# Shaping a nanobody interface against a TusA family protein

The target was a sulfurtransferase TusA family protein from the Terrabacteria group. Its site combined strand residues with part of a helix and nearby loops.

Target sequence: MDSQSEIQQQQKSDAQIDLRGTPCPINFVKTKLYLEKMMPGEILEVWLDPGEPIEQVPDSLIVEGYQIEEIKDQSEYFVLKVRCPEMVA

Starting nanobody: EVQLVESGGGLVQPGGSLRLSCAASGFPADLYAMSWVRQAPGKGLEWVATIQPPTQSTDYVDSVKGRFTISRDNAKKSLYLQMNSLRAEDTAVYYCAKTNGYGDEIGSRGQGTLVTVSS

Modelled complex:
């Protein structure tokens, strides 16, 4: 699927991790732990398998209050971009 | 806090080799693109090499391709630059850097390590 939506600003990622082969919920837990160590406003790019990982991890992150910036279908896997919250009081 | 400490520089003859090391702490370094940049006397910063997660793919400025190898050891939180077949024009202060964005912005860097290639 193309990722040429011009409605959003060009999406960039500050950090990247490959979580293909990592099952739920471990992939979600790792994603959260990495996001907690990043700077506010940075974007984490996560590679996820089709199926349960891409169906569950974004929804779980949204429930936790994270902002999903982009999901790209790369045919055999997905690229998820998640923004670190600006502040945690 | 982000801390980057370079080491391994020194004086070497043309054709020689050096291995530079960078100890990274205060951030999850293995998630970020990391780069070596250098500054020759009286010149601006020049990008040398980048290692890009998650595949750990590497890229180099043309002048060092085939001579320099960037690598990292995630267990030791370390970044390396193996420099072979050194030339006088490689003389510079070498910095390791956390590269932000699409790998085209130089972020945090250490204080650098001097490499002098001279007869």
């Amino acid at each position: 699927m193309d990722s040429q939506s011009e409605i959003q600003q060009q999406q960039k990622s500050d950090a990247q991790i490959d979580l293909r082969g990592t099952p739920c919920p471990i992939n979600f837990v790792k994603t959260k732990l990495y996001l907690e160590k990043m700077m506010p406003g940075e974007i984490l790019e996560v590679w996820l398998d089709p199926g349960e990982p891409i169906e569950q991890v974004p929804d779980s992150l949204i429930v936790e209050g994270y902002q999903i910036e982009e999901i790209k279908d790369q045919s055999e896997y997905f690229v998820l971009k998640v923004r670190c919250p600006e502040m945690v009081a | 806090e982000v801390q980057l400490v370079e080491s391994g520089g020194g004086l070497v003859q043309p054709g020689g080799s050096l291995r530079l090391s960078c100890a990274a702490s205060g951030f999850p370094a293995d998630l970020y693109a990391m780069s070596w940049v250098r500054q020759a006397p009286g010149k601006g910063l020049e990008w040398v090499a980048t290692i890009q997660p998650p595949t750990q793919s590497t890229d180099y400025v043309d002048s060092v391709k085939g001579r320099f190898t960037i690598s990292r050891d995630n267990a030791k939180k370390s970044l390396y630059l193996q420099m072979n077949s050194l030339r006088a024009e490689d003389t510079a202060v070498y910095y390791c850097a956390k590269t932000n964005g699409y790998g085209d912005e130089i972020g945090s860097r250490g204080q650098g390590t001097l490499v002098t290639v001279s007869s």

All structures and binding outcomes here came from computation rather than experiment. Residues are numbered sequentially along each chain, not by an antibody scheme.

All three binding loops of the starting nanobody met the target. In CDR1, P28 rested on target K37, while L31 lay against target I17 and Y34 and formed a backbone-to-backbone hydrogen bond with Q16. Binder Y32 contacted target D14, A15 and M38 and hydrogen-bonded to E42. In CDR2, Q52 hydrogen-bonded to target Q16, and P53, P54 and T55 together covered target Q16, D18 and W47. In CDR3, K98 formed a salt bridge with target E42, and Y102 leaned on target K12.

Each trial was compared with the baseline, the best design up to that point.

## Trial 1: N100->R/Y102->N

The predicted effect of N100->R/Y102->N was positive. Binder N100 had only grazed target D14, whereas the longer, positively charged arginine formed a salt bridge with it and lay against target K12. Binder position 102 gave up its own K12 contact. The new charge pair plausibly outweighed that loss, although neither mutation was tested alone. Both entered the baseline.

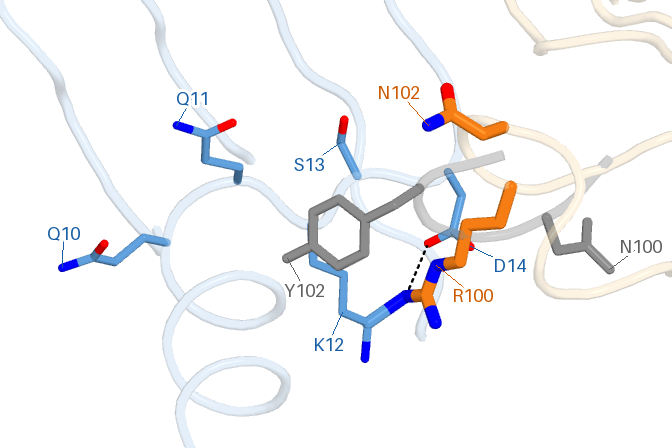
N100->R/Y102->N near target K12 and D14, with old side chains gray, new ones orange and target residues blue. In every panel, a dashed line is a polar contact in that particular model; the text counts only contacts that most of the models share.

## Trial 2: K98->Y/R100->W

The K98->Y/R100->W variant ranked far worse than the baseline. Binder K98 and R100 had formed salt bridges with target E42 and D14, respectively; with both replaced, the nanobody could not be placed reliably. Neutral aromatic rings cannot form such bridges, which suggested that this acidic patch favored positive partners.

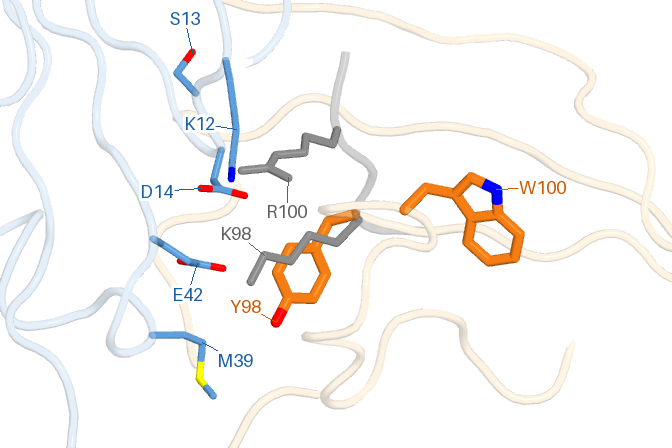
K98->Y/R100->W laid onto the earlier design's pose, near target K12, D14 and E42.

## Trial 3: Y32->R

Y32->R came out far behind in the prediction. The tyrosine had rested against target D14, A15 and E42 and hydrogen-bonded to E42, while the arginine variant had no dependable docking geometry. Nearby acids were therefore not enough to make a positive charge useful. The position probably needed tyrosine's combination of a flat ring and a hydroxyl group.

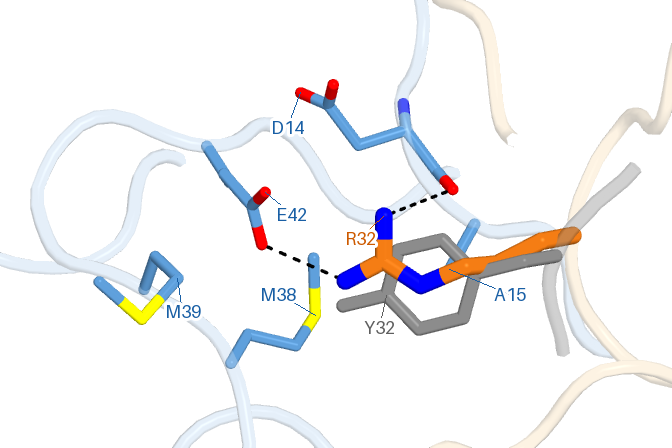
Y32->R beside target D14, A15 and E42.

## Trial 4: P28->L/L31->K

With P28->L/L31->K, the design was markedly inferior by the score. Binder P28 had met target K37, and binder L31 had covered target I17 and Y34. The variant's placement was too uncertain to assign new contacts. Putting a charge on that nonpolar surface may have been costly, as may removing proline's restraint on the loop.

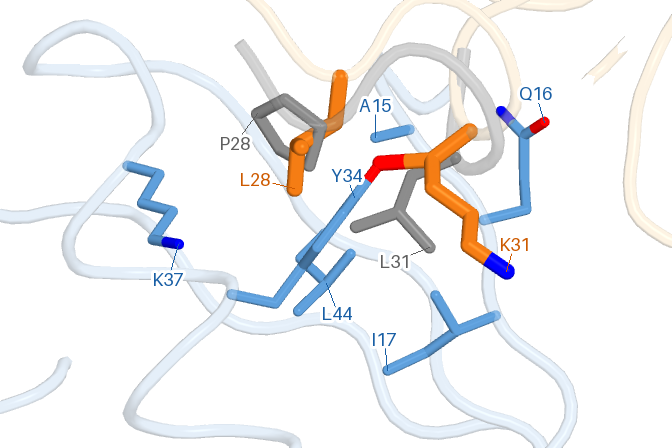
P28->L/L31->K with target I17, Y34 and K37.

## Trial 5: N102->Y/G107->M

The pair N102->Y/G107->M ranked better and became the baseline. Binder position 102 regained its original tyrosine but made no persistent target contact before or after. Methionine at 107 brushed target D14 and E42, which glycine had not steadily reached. Such light contacts did not explain the gain, and neither mutation could be credited separately.

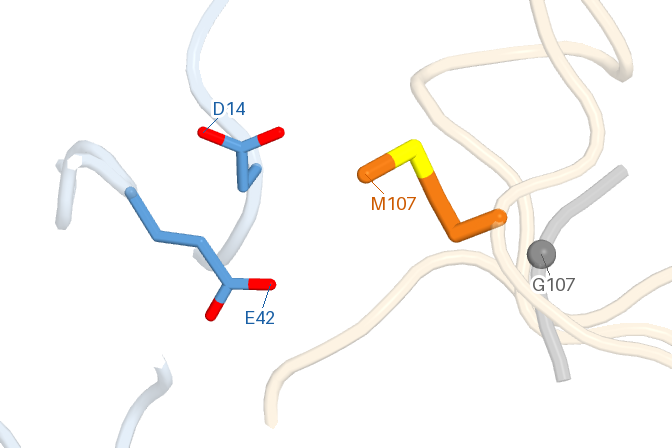
G107->M near target D14 and E42.

## Trial 6: Q52->Y/P53->L

Q52->Y/P53->L had a strongly negative predicted effect. Both original residues had engaged target Q16, glutamine through a hydrogen bond and proline through packing. No trustworthy arrangement emerged for the variant. The larger replacements may have crowded Q16 while depriving it of a well-placed polar partner.

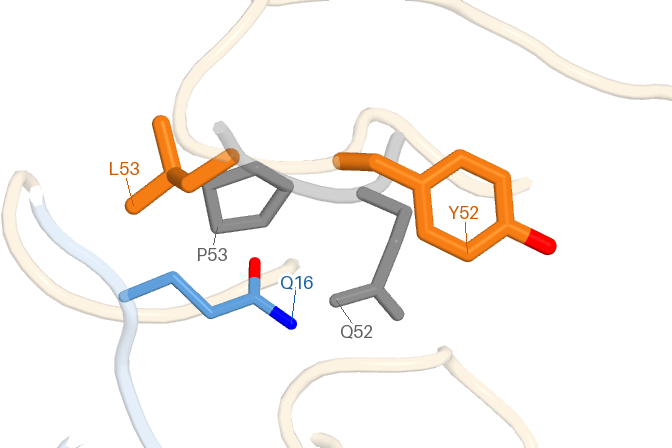
Q52->Y/P53->L beside target Q16.

## Trial 7: L31->I

L31->I came out ahead in the prediction and was carried forward. Isoleucine kept the backbone hydrogen bond to target Q16 and the contacts with I17 and Y34, while also reaching A15 and M38. Nearby, binder P28 gained packing against target Y34, and binder D30 gained a hydrogen bond to it.

Leucine and isoleucine are the same size, but isoleucine branches closer to the backbone. That shape appeared to fit the nonpolar patch better and to settle the neighboring loop residues against the helix.

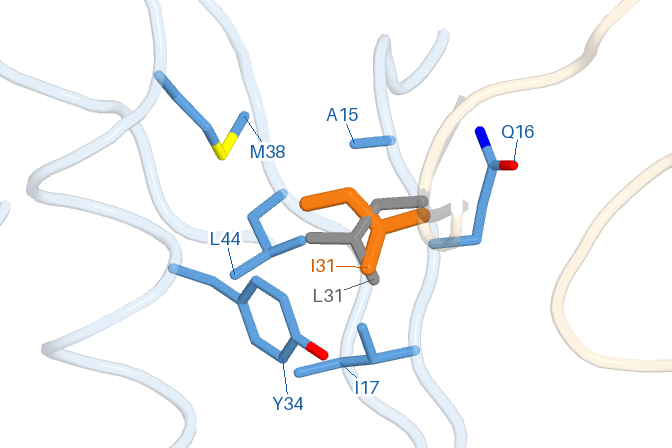
L31->I among target A15, Q16, I17, Y34 and M38.

## Trial 8: P28->M

The P28->M variant was inferior by the score. Methionine touched target Y34 and K37, as proline had, but contacts disappeared elsewhere: binder D30 lost its hydrogen bond to target Y34, I31 its packing with target M38, and P54 its packing with target Q16. Proline's rigid ring probably supported a loop shape that served other residues.

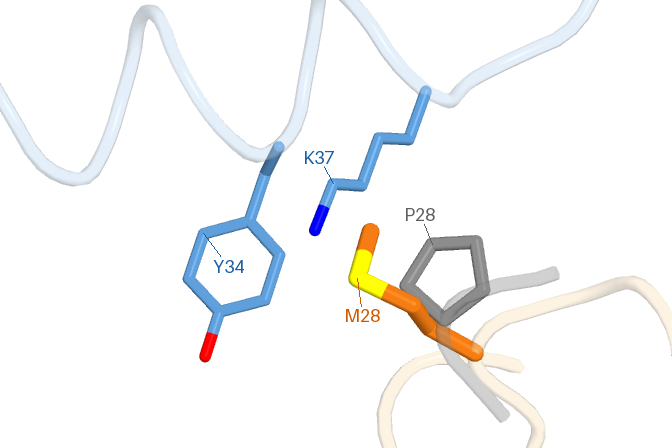
P28->M next to target Y34 and K37.

## Trial 9: P53->Y

P53->Y ranked much worse. Proline had lain against target Q16, whereas tyrosine met target I17, and the hydrogen bond from binder Q52 to target Q16 vanished. New packing of binder Y32 with target M38, and of binder M107 with target D14, did not compensate. The bulky ring likely disturbed the fit around Q16.

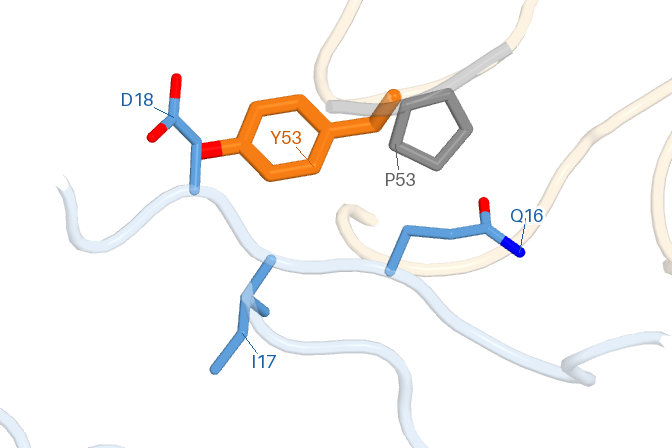
P53->Y with target Q16, I17 and D18.

## Trial 10: I31->V/R100->K

For I31->V/R100->K, the predicted effect was negative. Lysine preserved the salt bridge to target D14. Valine kept the backbone hydrogen bond and added packing with target Q16, but no longer reached M38; binder D30 also gained packing with target Y34. The shorter valine may have underfilled the patch, though a cost from replacing arginine could not be excluded.

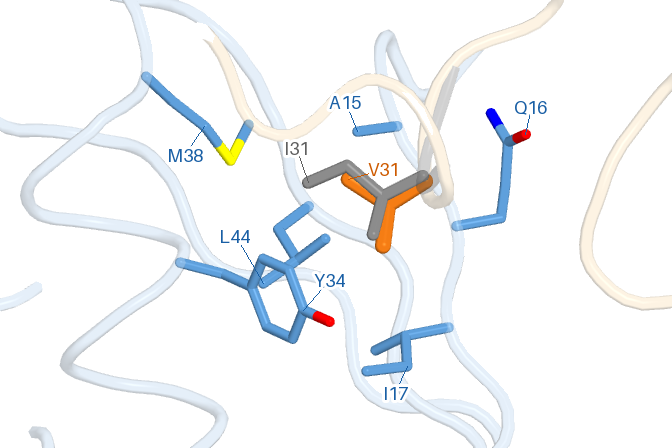
I31->V among target Q16, I17, Y34 and M38.

## Trial 11: P53->H

The design carrying P53->H came out well behind in the prediction. Histidine only skimmed target Q16 and I17, in place of proline's packing with Q16. Binder Y32 and R100 gained contacts with target M38 and K12, respectively, but binder Q52 lost its hydrogen bond to target Q16. Tyrosine had caused the same loss, suggesting that compact proline helped to position its neighbor.

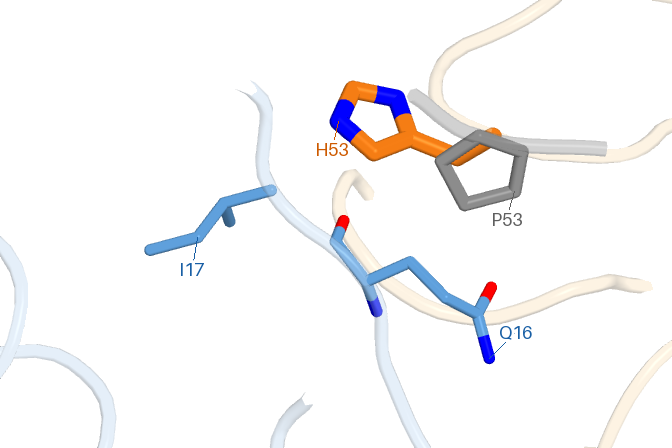
P53->H beside target Q16 and I17.

## Trial 12: D30->W/P54->M

D30->W/P54->M was far inferior by the score. Binder D30 had hydrogen-bonded to target Y34, and binder P54 had nestled against target Q16, I17, D18 and W47. The variant's orientation was unresolved. Losing either the polar contact or proline's close fit could have been responsible.

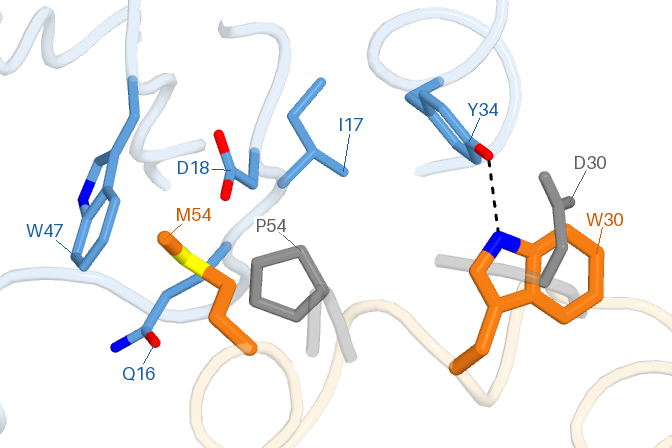
D30->W/P54->M near target D18, Y34 and W47.

## Trial 13: Y32->R/P54->F

A large negative predicted effect followed Y32->R/P54->F. These mutations removed the tyrosine that bonded to target E42 and the proline beside target W47, and no reliable complex was obtained. Since Y32->R alone had been damaging on an earlier baseline, this trial revealed little about phenylalanine itself.

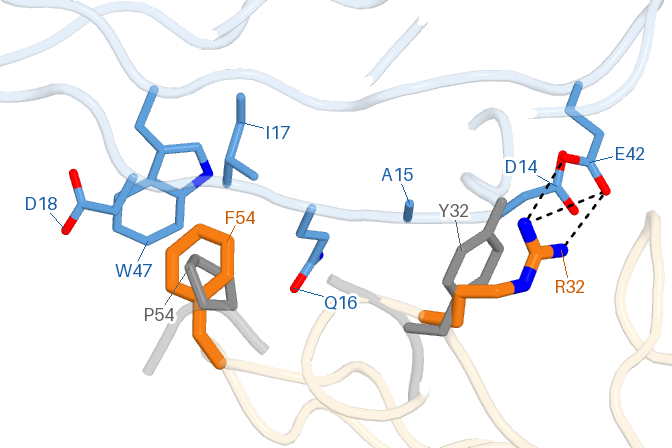
Y32->R/P54->F with target D14, D18, E42 and W47.

## Trial 14: D30->F/P54->T

The combination D30->F/P54->T ranked far below the baseline. Its contacts could not be assigned with confidence. Phenylalanine's side chain could not reproduce the aspartate's hydrogen bond to target Y34, and threonine lacked the ring that had fitted against the target's strands. As in trial 12, at least one original residue seemed important, but the pairing concealed which.

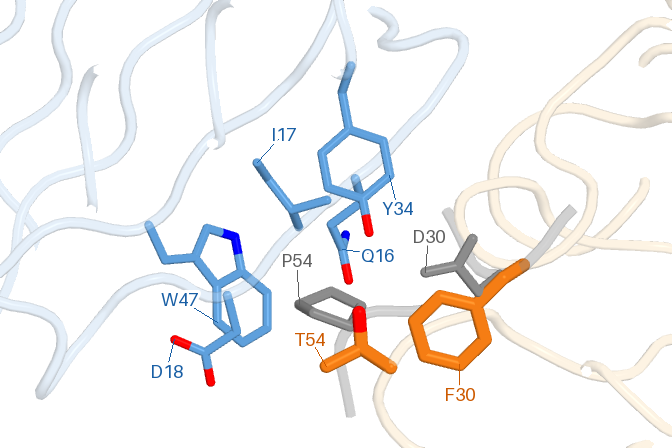
D30->F/P54->T near target Q16, Y34 and W47.

## Trial 15: I31->M/Q52->Y

I31->M/Q52->Y fell far behind in the prediction. The nanobody shifted, with methionine lying against target Y34 and K37 and tyrosine against target Q16 and W47. Neither position retained its hydrogen bond to Q16. Binder P28 and D30 also lost their helix contacts, although binder E105 gained a salt bridge with target K12. The new contacts apparently could not replace the original alignment along the strand.

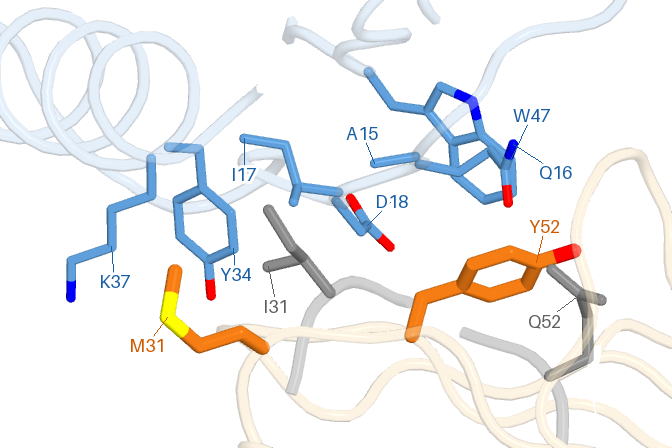
I31->M/Q52->Y with target Q16, Y34, K37 and W47.

## Trial 16: Y32->R/Q52->F

By the score, Y32->R/Q52->F was greatly inferior. The original side chains had hydrogen-bonded to target E42 and Q16, and without them the model found no convincing placement. Phenylalanine's lack of a polar group may have mattered, but Y32->R could have accounted for the result alone.

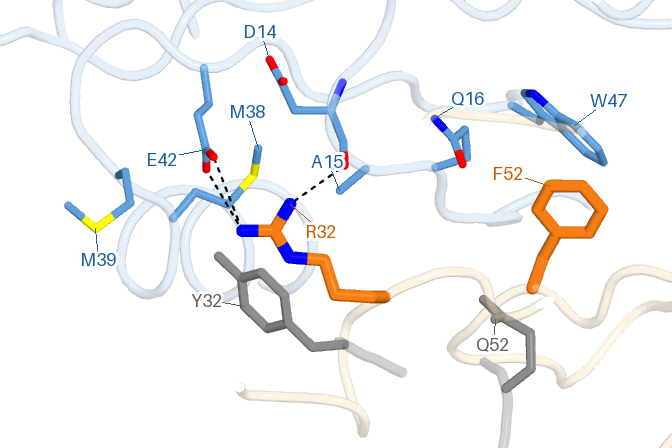
Y32->R/Q52->F near target Q16, E42 and W47.

## Trial 17: A33->L

A33->L ranked substantially worse. Alanine had made glancing contact with target Q16, and leucine only brushed target D14 and Q16. Meanwhile, binder D30, I31 and P54 lost their respective contacts with target Y34, M38 and Q16, as in trial 8. The extra bulk probably disturbed the seating of the loops while adding little of its own.

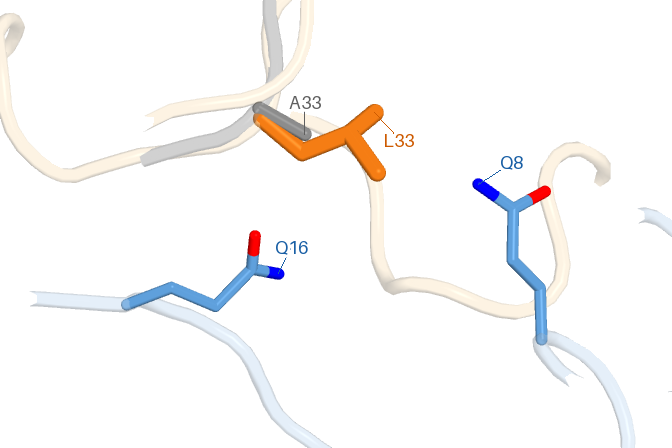
A33->L near target Q8 and Q16, with the old binder laid onto the new pose.

## The resulting design and the target's preferences

The best design was the baseline established in trial 7, which ranked far better than the start. It carried L31->I/N100->R/G107->M, with position 102 restored to tyrosine.

Final nanobody: EVQLVESGGGLVQPGGSLRLSCAASGFPADIYAMSWVRQAPGKGLEWVATIQPPTQSTDYVDSVKGRFTISRDNAKKSLYLQMNSLRAEDTAVYYCAKTRGYGDEIMSRGQGTLVTVSS

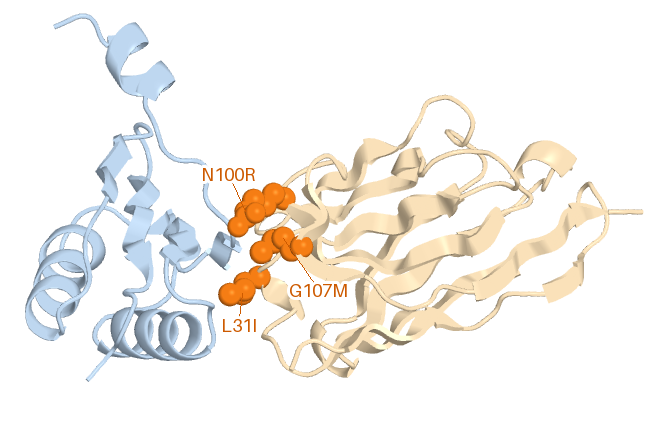
The whole final complex, with the target pale blue, the binder pale orange and side chains that differ from the start as orange spheres.

The predictions favored a binder organized around target Q16, holding it through the backbone of binder position 31 and a hydrogen bond from Q52. Position 31 did best with isoleucine, a branched nonpolar side chain spanning target A15, I17, Y34 and M38. Around it, the preferred binder kept rigid P28 and polar D30 against the helix, aromatic Y32 bonded to target E42, and compact P53, P54 and T55 along the strands. Positive side chains at binder positions 98 and 100 matched target E42 and D14. The contribution of binder M107 remained unclear.

The predictions disfavored arginine at binder position 32, methionine at 28, leucine at 33 and aromatic rings at 53. Aromatic replacements at 30, 52, 98 and 100, and substitutions of P54, also fared poorly, though only paired mutations tested them. Overall, predicted binding benefited from refined nonpolar shape and matched charges, provided that the existing prolines and hydrogen bonds were preserved.